# Mutating a minibinder against a helix-turn-helix regulator

The target is a helix-turn-helix transcriptional regulator from Enterobacteriaceae, possibly a single domain of it.

Target sequence: MNNKKETCYIKAHIERHDITVHVWISASLTEAECSVLELLLKGYNITQISKSRFRSIKTVSFQKYKIYKKLGIHNDITFWVDISLSPYVRIKFSGKDSTFKKCILPCPNYISMQ

Starting binder, 84 residues: SRFKRAVSLGIELYSRIVEEHGEEYSNMSYEERQEFVKDFLKETGLFEKFKEAYELDDDEEVFDNAFLLLTAISFAIRKILENQ

Folding the sequences together gives this model.
Amino acid sequence: MNNKKETCYIKAHIERHDITVHVWISASLTEAECSVLELLLKGYNITQISKSRFRSIKTVSFQKYKIYKKLGIHNDITFWVDISLSPYVRIKFSGKDSTFKKCILPCPNYISMQ
Amino acid sequence: SRFKRAVSLGIELYSRIVEEHGEEYSNMSYEERQEFVKDFLKETGLFEKFKEAYELDDDEEVFDNAFLLLTAISFAIRKILENQ
Repeated sequence: MNNKKETCYIKAHIERHDITVHVWISASLTEAECSVLELLLKGYNITQISKSRFRSIKTVSFQKYKIYKKLGIHNDITFWVDISLSPYVRIKFSGKDSTFKKCILPCPNYISMQ
Repeated sequence: SRFKRAVSLGIELYSRIVEEHGEEYSNMSYEERQEFVKDFLKETGLFEKFKEAYELDDDEEVFDNAFLLLTAISFAIRKILENQ
């Protein structure tokens, strides 16, 4: 199976959720794309990634586009739902979680429009 | 598509937990949430709906996918609320 030869593994702590995510990717991501994906998982935008990686916004935007296309991610809002349903990605969460308080509001309808 | 049906089930699961157990769930650890959701899915009958939607035979795999989707939906909703 050709996709197994290029497995990318990411372990990232997501500060806003105080949780660790483990991501195994069977799609052919380059080393740079894997690094960009790690920052996307942490919630960084293109400007923050550009500064962190010392690459132009144009370069990062193209890398993000390629990642999204390869993994079946449609946009930033649906990022987590799309990646969790991607056939090229296996995800596990781990961690001590005491920080999900105050998310009590009803679900917006725009997710159901997918 | 079956993914669209799984997402709809995930939104229903999220909405019911928030409505019926929101304060309790918010105060649970990650591990406590896993056990709570496993029990909640069985009690409400949603587990069998997820099993059908995912077309999976292994009960633990059904649970793992449903809990992952619930977590992903909660992240998406939090992002929307933070942008307000």

The target's site combines helical residues, including Arg16, His17, Trp80, Val81, Asp82, Ser84 and Leu85, with strand residues such as Ile19, Ile91, Phe93 and Ser94, and with nearby loops. All structures and binding outcomes here are computer predictions, not measurements.

Each trial mutates the best design so far, called the template, and is compared with it. Mutations carry forward only when the variant ranks higher.

## Trial 1: p.Phe3Asp and p.Leu69Met

Problem: Would p.Phe3Asp with p.Leu69Met mature affinity?

Solution: No, predicted affinity erodes. In the template, Phe3 in helix 1 grazes target Leu85, and Leu69 in helix 5 grazes target Val81 and Ser84. The variant has no reliable pose, and neither mutation can be blamed alone.

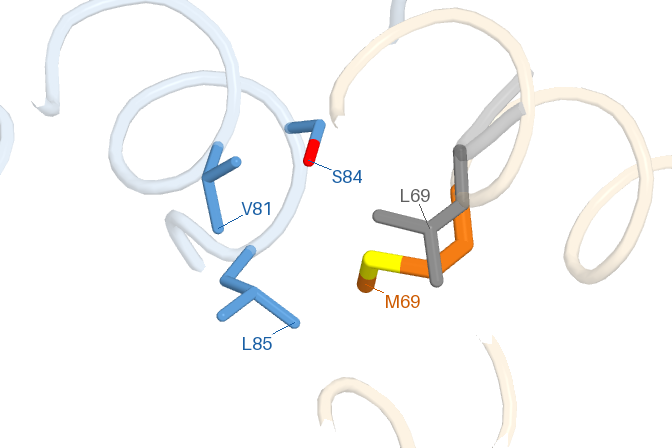
Binder p.Leu69Met, old side chain gray and new orange, is shown with target Val81, Ser84 and Leu85 in blue. The close-ups each come from a single predicted structure, whose polar contacts are dashed; the description keeps to bonds found in a majority of the models.

## Trial 2: p.Ala72Glu and p.Ile80Val

Problem: Is p.Ala72Glu with p.Ile80Val affinity-enhancing, affinity-reducing or neutral?

Solution: Strongly affinity-reducing, by prediction. In helix 5, Ala72 rests against target Trp80 and Val81, and Ile80 against target Ile77. The variant cannot be placed confidently. A larger, charged residue may fit poorly at position 72, but the two effects are not separated.

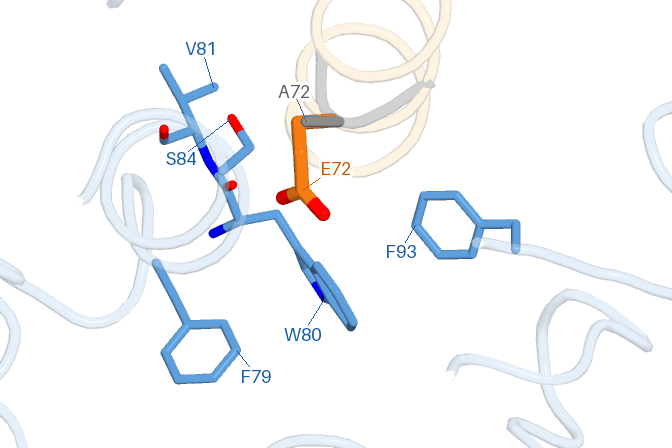
Binder p.Ala72Glu is overlaid on the template's pose beside target Trp80, Val81 and Phe93.

## Trial 3: p.Leu68Val

Problem: Does p.Leu68Val reduce the binder's hold on the target?

Solution: No, the predicted hold becomes firmer. Leu68 in helix 5 contacts target Ser84, Ile91 and Phe93; valine keeps only the nonpolar Ile91 and Phe93. The binder shifts, and its Tyr30 gains contact with target Ser94. A shorter hydrophobic side chain may seat the helix better. Val68 enters the template.

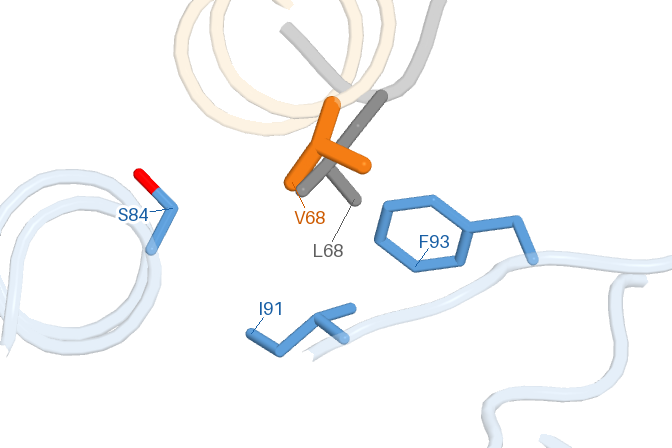
Binder p.Leu68Val is shown with target Ser84, Ile91 and Phe93.

## Trial 4: p.Val68Glu

Problem: How should p.Val68Glu rank against the template?

Solution: Far below it in predicted binding. Val68 lies against target Ile91 and Phe93, whereas glutamate yields no dependable pose. Burying a carboxylate on this nonpolar patch probably strips away its water without supplying a partner.

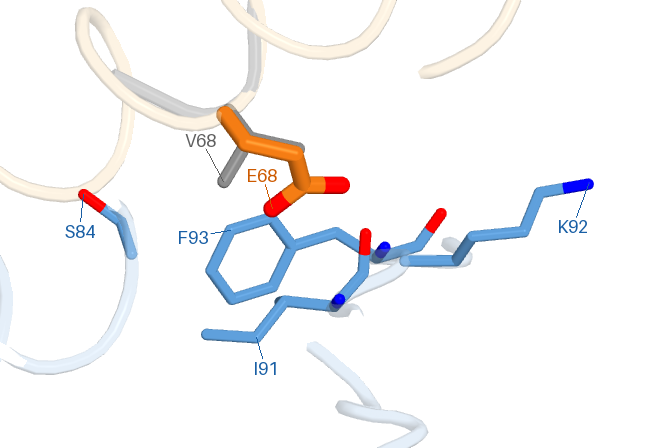
Binder p.Val68Glu is overlaid on the template's pose beside target Ile91 and Phe93.

## Trial 5: p.Tyr14Leu

Problem: Does p.Tyr14Leu give tighter, looser or the same binding?

Solution: About the same, as modelled. This helix 1 position trades target Leu105 for Ile111, another nonpolar partner, while binder Arg78 loses its hydrogen bond to target His17. Tyr14 stays.

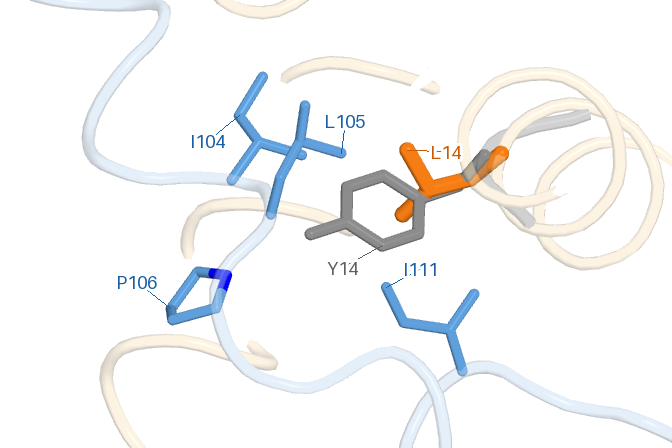
Binder p.Tyr14Leu is shown with target Leu105 and Ile111.

## Trial 6: p.Glu23Met

Problem: Would p.Glu23Met count as affinity-maturing?

Solution: No, predicted affinity stays about flat. Neither residue at this helix 2 position steadily touches the target, which may explain the indifference. Binder Lys79 loses contact with target Asp76 at no evident cost.

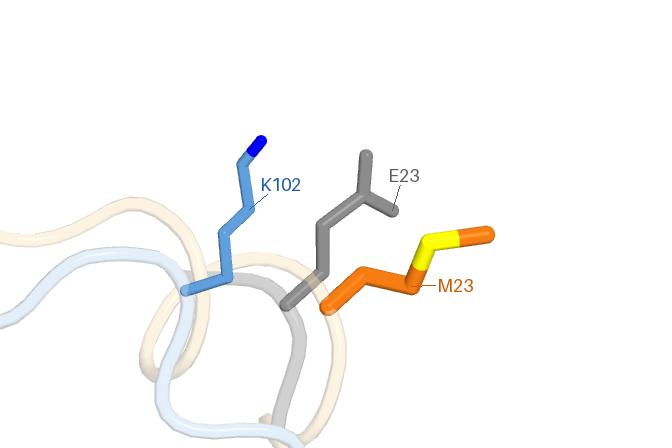
Binder p.Glu23Met is shown with target Lys102.

## Trial 7: p.Arg33Leu

Problem: Is p.Arg33Leu affinity-enhancing, affinity-reducing or neutral?

Solution: Neutral, by prediction. Arg33 in helix 3 brushes target Cys103; leucine instead meets target Leu105, as binder Leu70 and Ser74 now do. Binder Tyr25 gains a hydrogen bond to the target's Pro106 backbone, while binder Arg78 loses its bond to target His17. These changes may cancel.

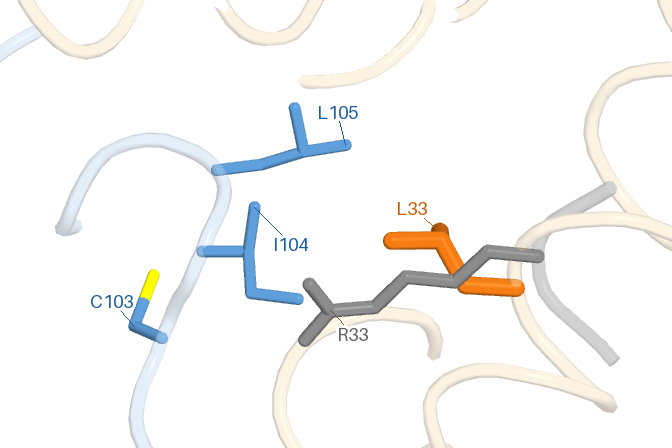
Binder p.Arg33Leu is shown with target Cys103, Ile104 and Leu105.

## Trial 8: p.Phe3Tyr and p.Arg78Glu

Problem: Do p.Phe3Tyr and p.Arg78Glu together weaken the binder's hold?

Solution: No, the modelled hold strengthens. Where Phe3 only grazes target Leu85, tyrosine packs against it and hydrogen-bonds to target Asp82. Arg78 in helix 5 touches target His17 and Pro106, hydrogen-bonding to His17 and the Ile104 backbone. Glutamate keeps a His17 bond and forms a salt bridge with target Arg16. The added hydroxyl and reversed charge both plausibly help, but neither is tested alone. Both carry forward.

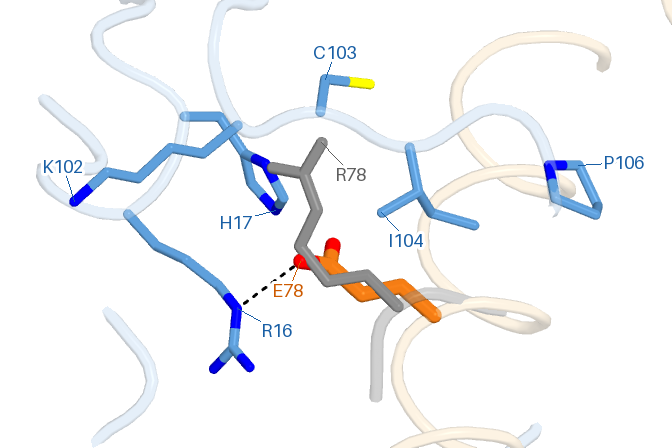
Binder p.Arg78Glu is shown with target Arg16, His17, Ile104 and Pro106.

## Trial 9: p.Glu19Arg

Problem: Where does p.Glu19Arg rank against the template?

Solution: About level in computed binding. Neither side chain makes lasting target contact from helix 1. Binder Tyr14 and Val18 lose target Leu105, and Tyr14 also loses target Pro106, suggesting that these contacts contribute little.

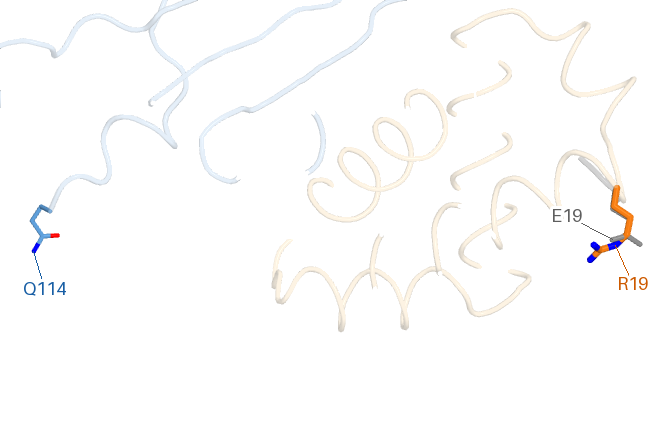
Binder p.Glu19Arg is shown with target Gln114.

## Trial 10: p.Ala72Leu

Problem: What is the verdict on p.Ala72Leu: tighter, looser or the same?

Solution: Far looser, by prediction. Alanine's methyl group fits against target Trp80 and Val81, while leucine gives no convincing pose. Both are nonpolar, so crowding is the likely cause.

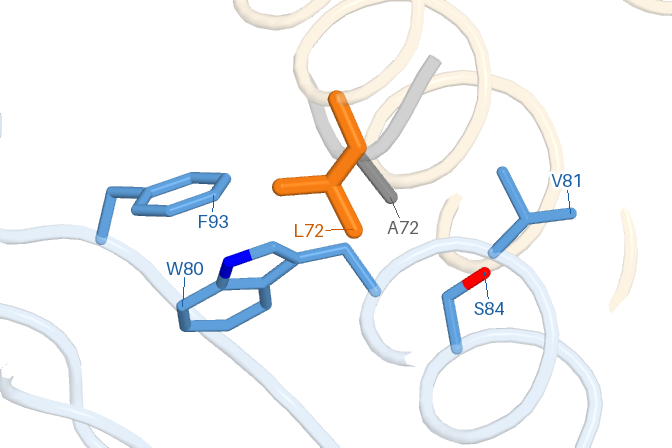
Binder p.Ala72Leu is shown with target Trp80, Val81, Ser84 and Phe93.

## Trial 11: p.Glu61Phe

Problem: Would p.Glu61Phe mature affinity?

Solution: No, expected affinity stays roughly flat. Glu61 in helix 5 has no steady target partner, and phenylalanine only skims target Tyr110, probably burying little surface. Binder Tyr30 loses contact with target Phe100.

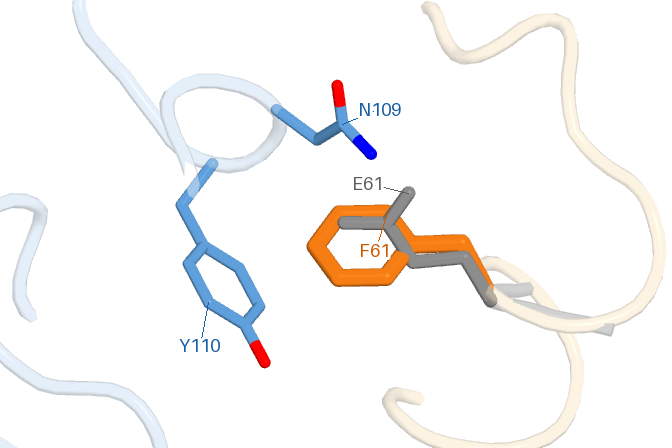
Binder p.Glu61Phe is shown near target Asn109 and Tyr110, with the old binder overlaid on the new pose.

## Trial 12: p.Phe75Thr

Problem: Does p.Phe75Thr classify as affinity-enhancing, affinity-reducing or neutral?

Solution: Sharply affinity-reducing, as computed. Phe75 in helix 5 nestles among target His17, Ile19, Trp80 and Phe93. The variant has no reliable pose; small, polar threonine presumably cannot fill this largely aromatic pocket.

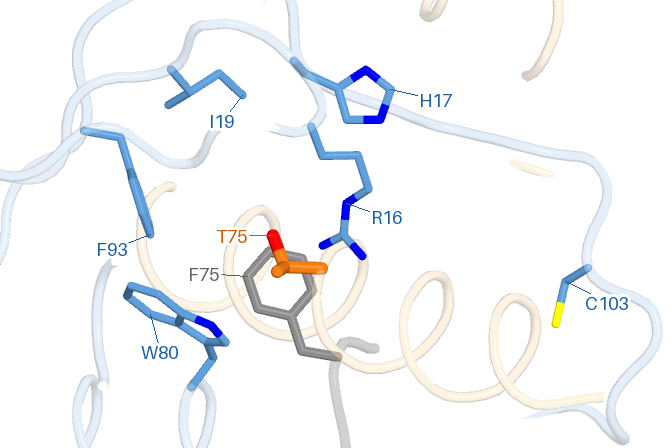
Binder p.Phe75Thr is shown with target His17, Ile19, Trp80 and Phe93.

## Trial 13: p.Ala72Gly

Problem: Does p.Ala72Gly reduce the binder's hold?

Solution: Yes, the predicted hold is reduced. Glycine scarcely reaches alanine's partners, target Trp80 and Val81. Binder Tyr3 and Phe67 gain target His74 and Phe93, respectively, but binder Val18, Phe75 and Glu78 lose packing against target Leu105, Phe93 and Arg16. Alanine seems to fill the space without crowding it, and also favors a helix more than glycine does.

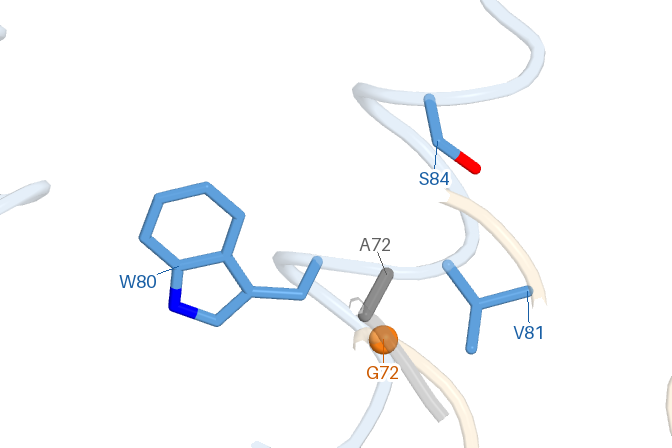
Binder p.Ala72Gly is shown with target Trp80, Val81 and Ser84.

## Trial 14: p.Ala6Val

Problem: How does p.Ala6Val rank against the template?

Solution: Roughly level in predicted binding. Both residues contact target Leu85 from helix 1, so the extra bulk appears tolerated but finds no new partner. Ala6 stays.

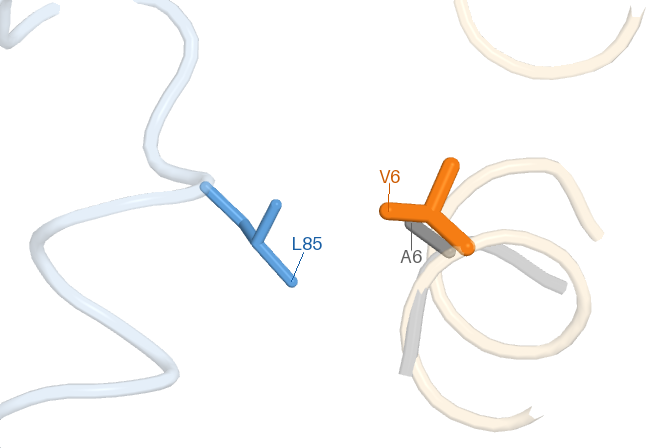
Binder p.Ala6Val is shown with target Leu85.

## Trial 15: p.Tyr30Ile

Problem: Is binding tighter, looser or the same with p.Tyr30Ile?

Solution: Tighter, as modelled. Tyr30 in helix 3 contacts target Phe93, Ser94 and Phe100 and hydrogen-bonds to the Phe93 backbone. Isoleucine keeps only the packing against Phe93 and Ser94. The binder shifts: its Glu31 gains a hydrogen bond to the target's Gly95 backbone, and its Ala72 leaves target Val81. The more compact side chain may allow a better fit along the strand. Ile30 joins the template.

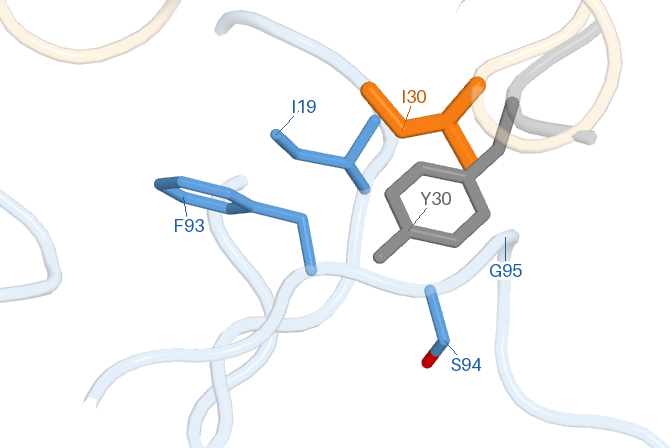
Binder p.Tyr30Ile is shown near target Phe93, Ser94 and Gly95, with the old binder overlaid on the new pose.

## Trial 16: p.Phe75Val

Problem: Is p.Phe75Val an affinity-maturing mutation?

Solution: No, predicted affinity erodes severely. Valine retains target His17 and Trp80 but loses Ile19 and Phe93. The binder moves, and its Glu31 loses the bond to target Gly95. Hydrophobicity without the ring's reach appears insufficient.

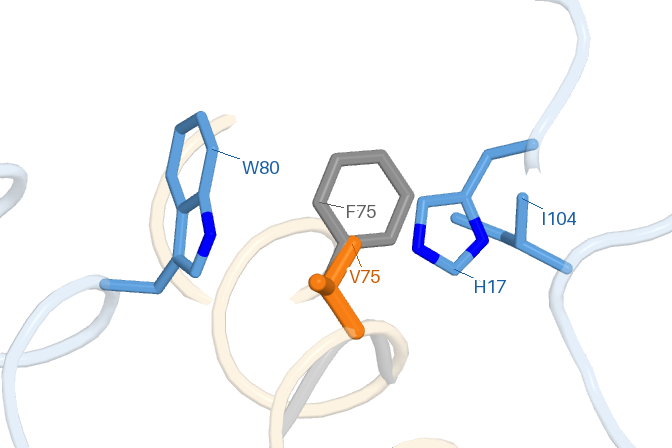
Binder p.Phe75Val is shown near target His17 and Trp80, with the old binder overlaid on the new pose.

## Trial 17: p.Glu61Asp

Problem: Is p.Glu61Asp affinity-enhancing, affinity-reducing or neutral?

Solution: Neutral, by prediction. The side chain shortens but keeps its charge, and neither version steadily engages the target.

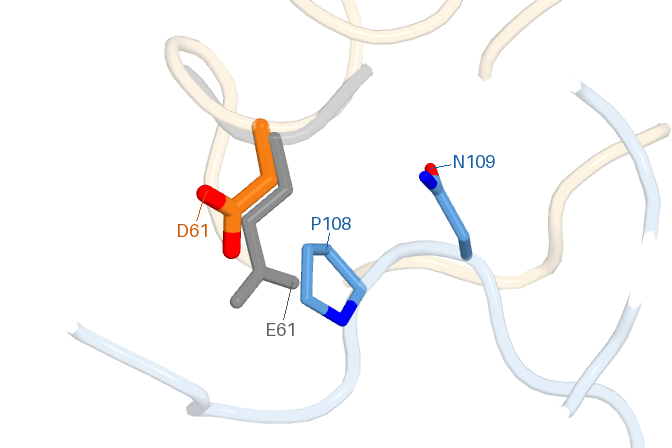
Binder p.Glu61Asp is shown with target Pro108 and Asn109.

## Trial 18: p.Phe75Pro

Problem: Does p.Phe75Pro lessen the binder's hold?

Solution: Yes, the computed hold is greatly reduced, and no dependable pose emerges. Proline removes the ring that spans target His17, Ile19, Trp80 and Phe93, a likely cost shared with threonine and valine. It may also distort helix 5.

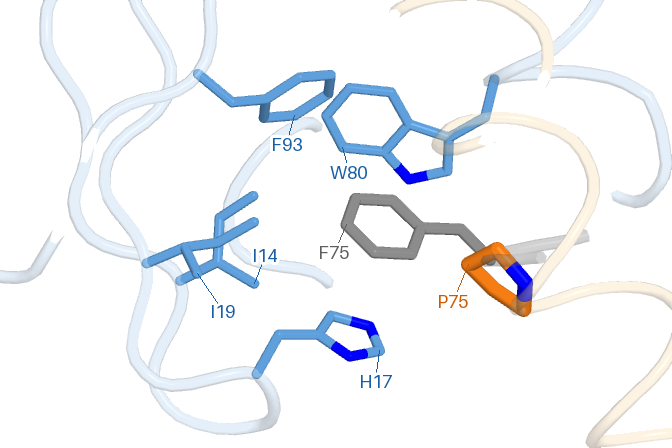
Binder p.Phe75Pro is overlaid on the template's pose beside target His17, Ile19, Trp80 and Phe93.

## The resulting design

The best design carries p.Phe3Tyr, p.Tyr30Ile, p.Leu68Val and p.Arg78Glu. Its predicted binding is far better than the starting binder's, and its interface is modelled with confidence.

Final sequence: SRYKRAVSLGIELYSRIVEEHGEEYSNMSIEERQEFVKDFLKETGLFEKFKEAYELDDDEEVFDNAFVLLTAISFAIEKILENQ

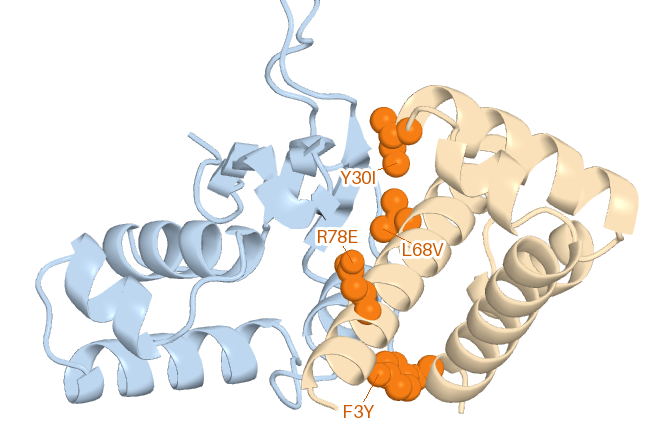
The final complex shows the target in pale blue, the binder in pale orange and the mutated side chains as orange spheres.

## What this target wants from a binder

The predictions favor a closely fitted nonpolar face on binder helix 5: an aromatic ring at 75 for target His17, Ile19, Trp80 and Phe93, alanine at 72 against target Trp80, and compact valine at 68 against target Ile91 and Phe93. From helix 3, isoleucine is preferred to tyrosine at 30, beside target Phe93 and Ser94.

Around this core, they favor Tyr3 and Glu78 as a pair, hydrogen-bonded to target Asp82 and His17, respectively. In the final model, binder Glu82 supplies the salt bridge to target Arg16, and binder Glu31 bonds to the target's Gly95 backbone.

The predictions disfavor negative charge at binder position 68, anything tried that is larger or smaller than alanine at 72, and loss of the ring at 75. The mutations tried at 6, 14, 19, 23, 33 and 61 make little predicted difference, even when they add contacts.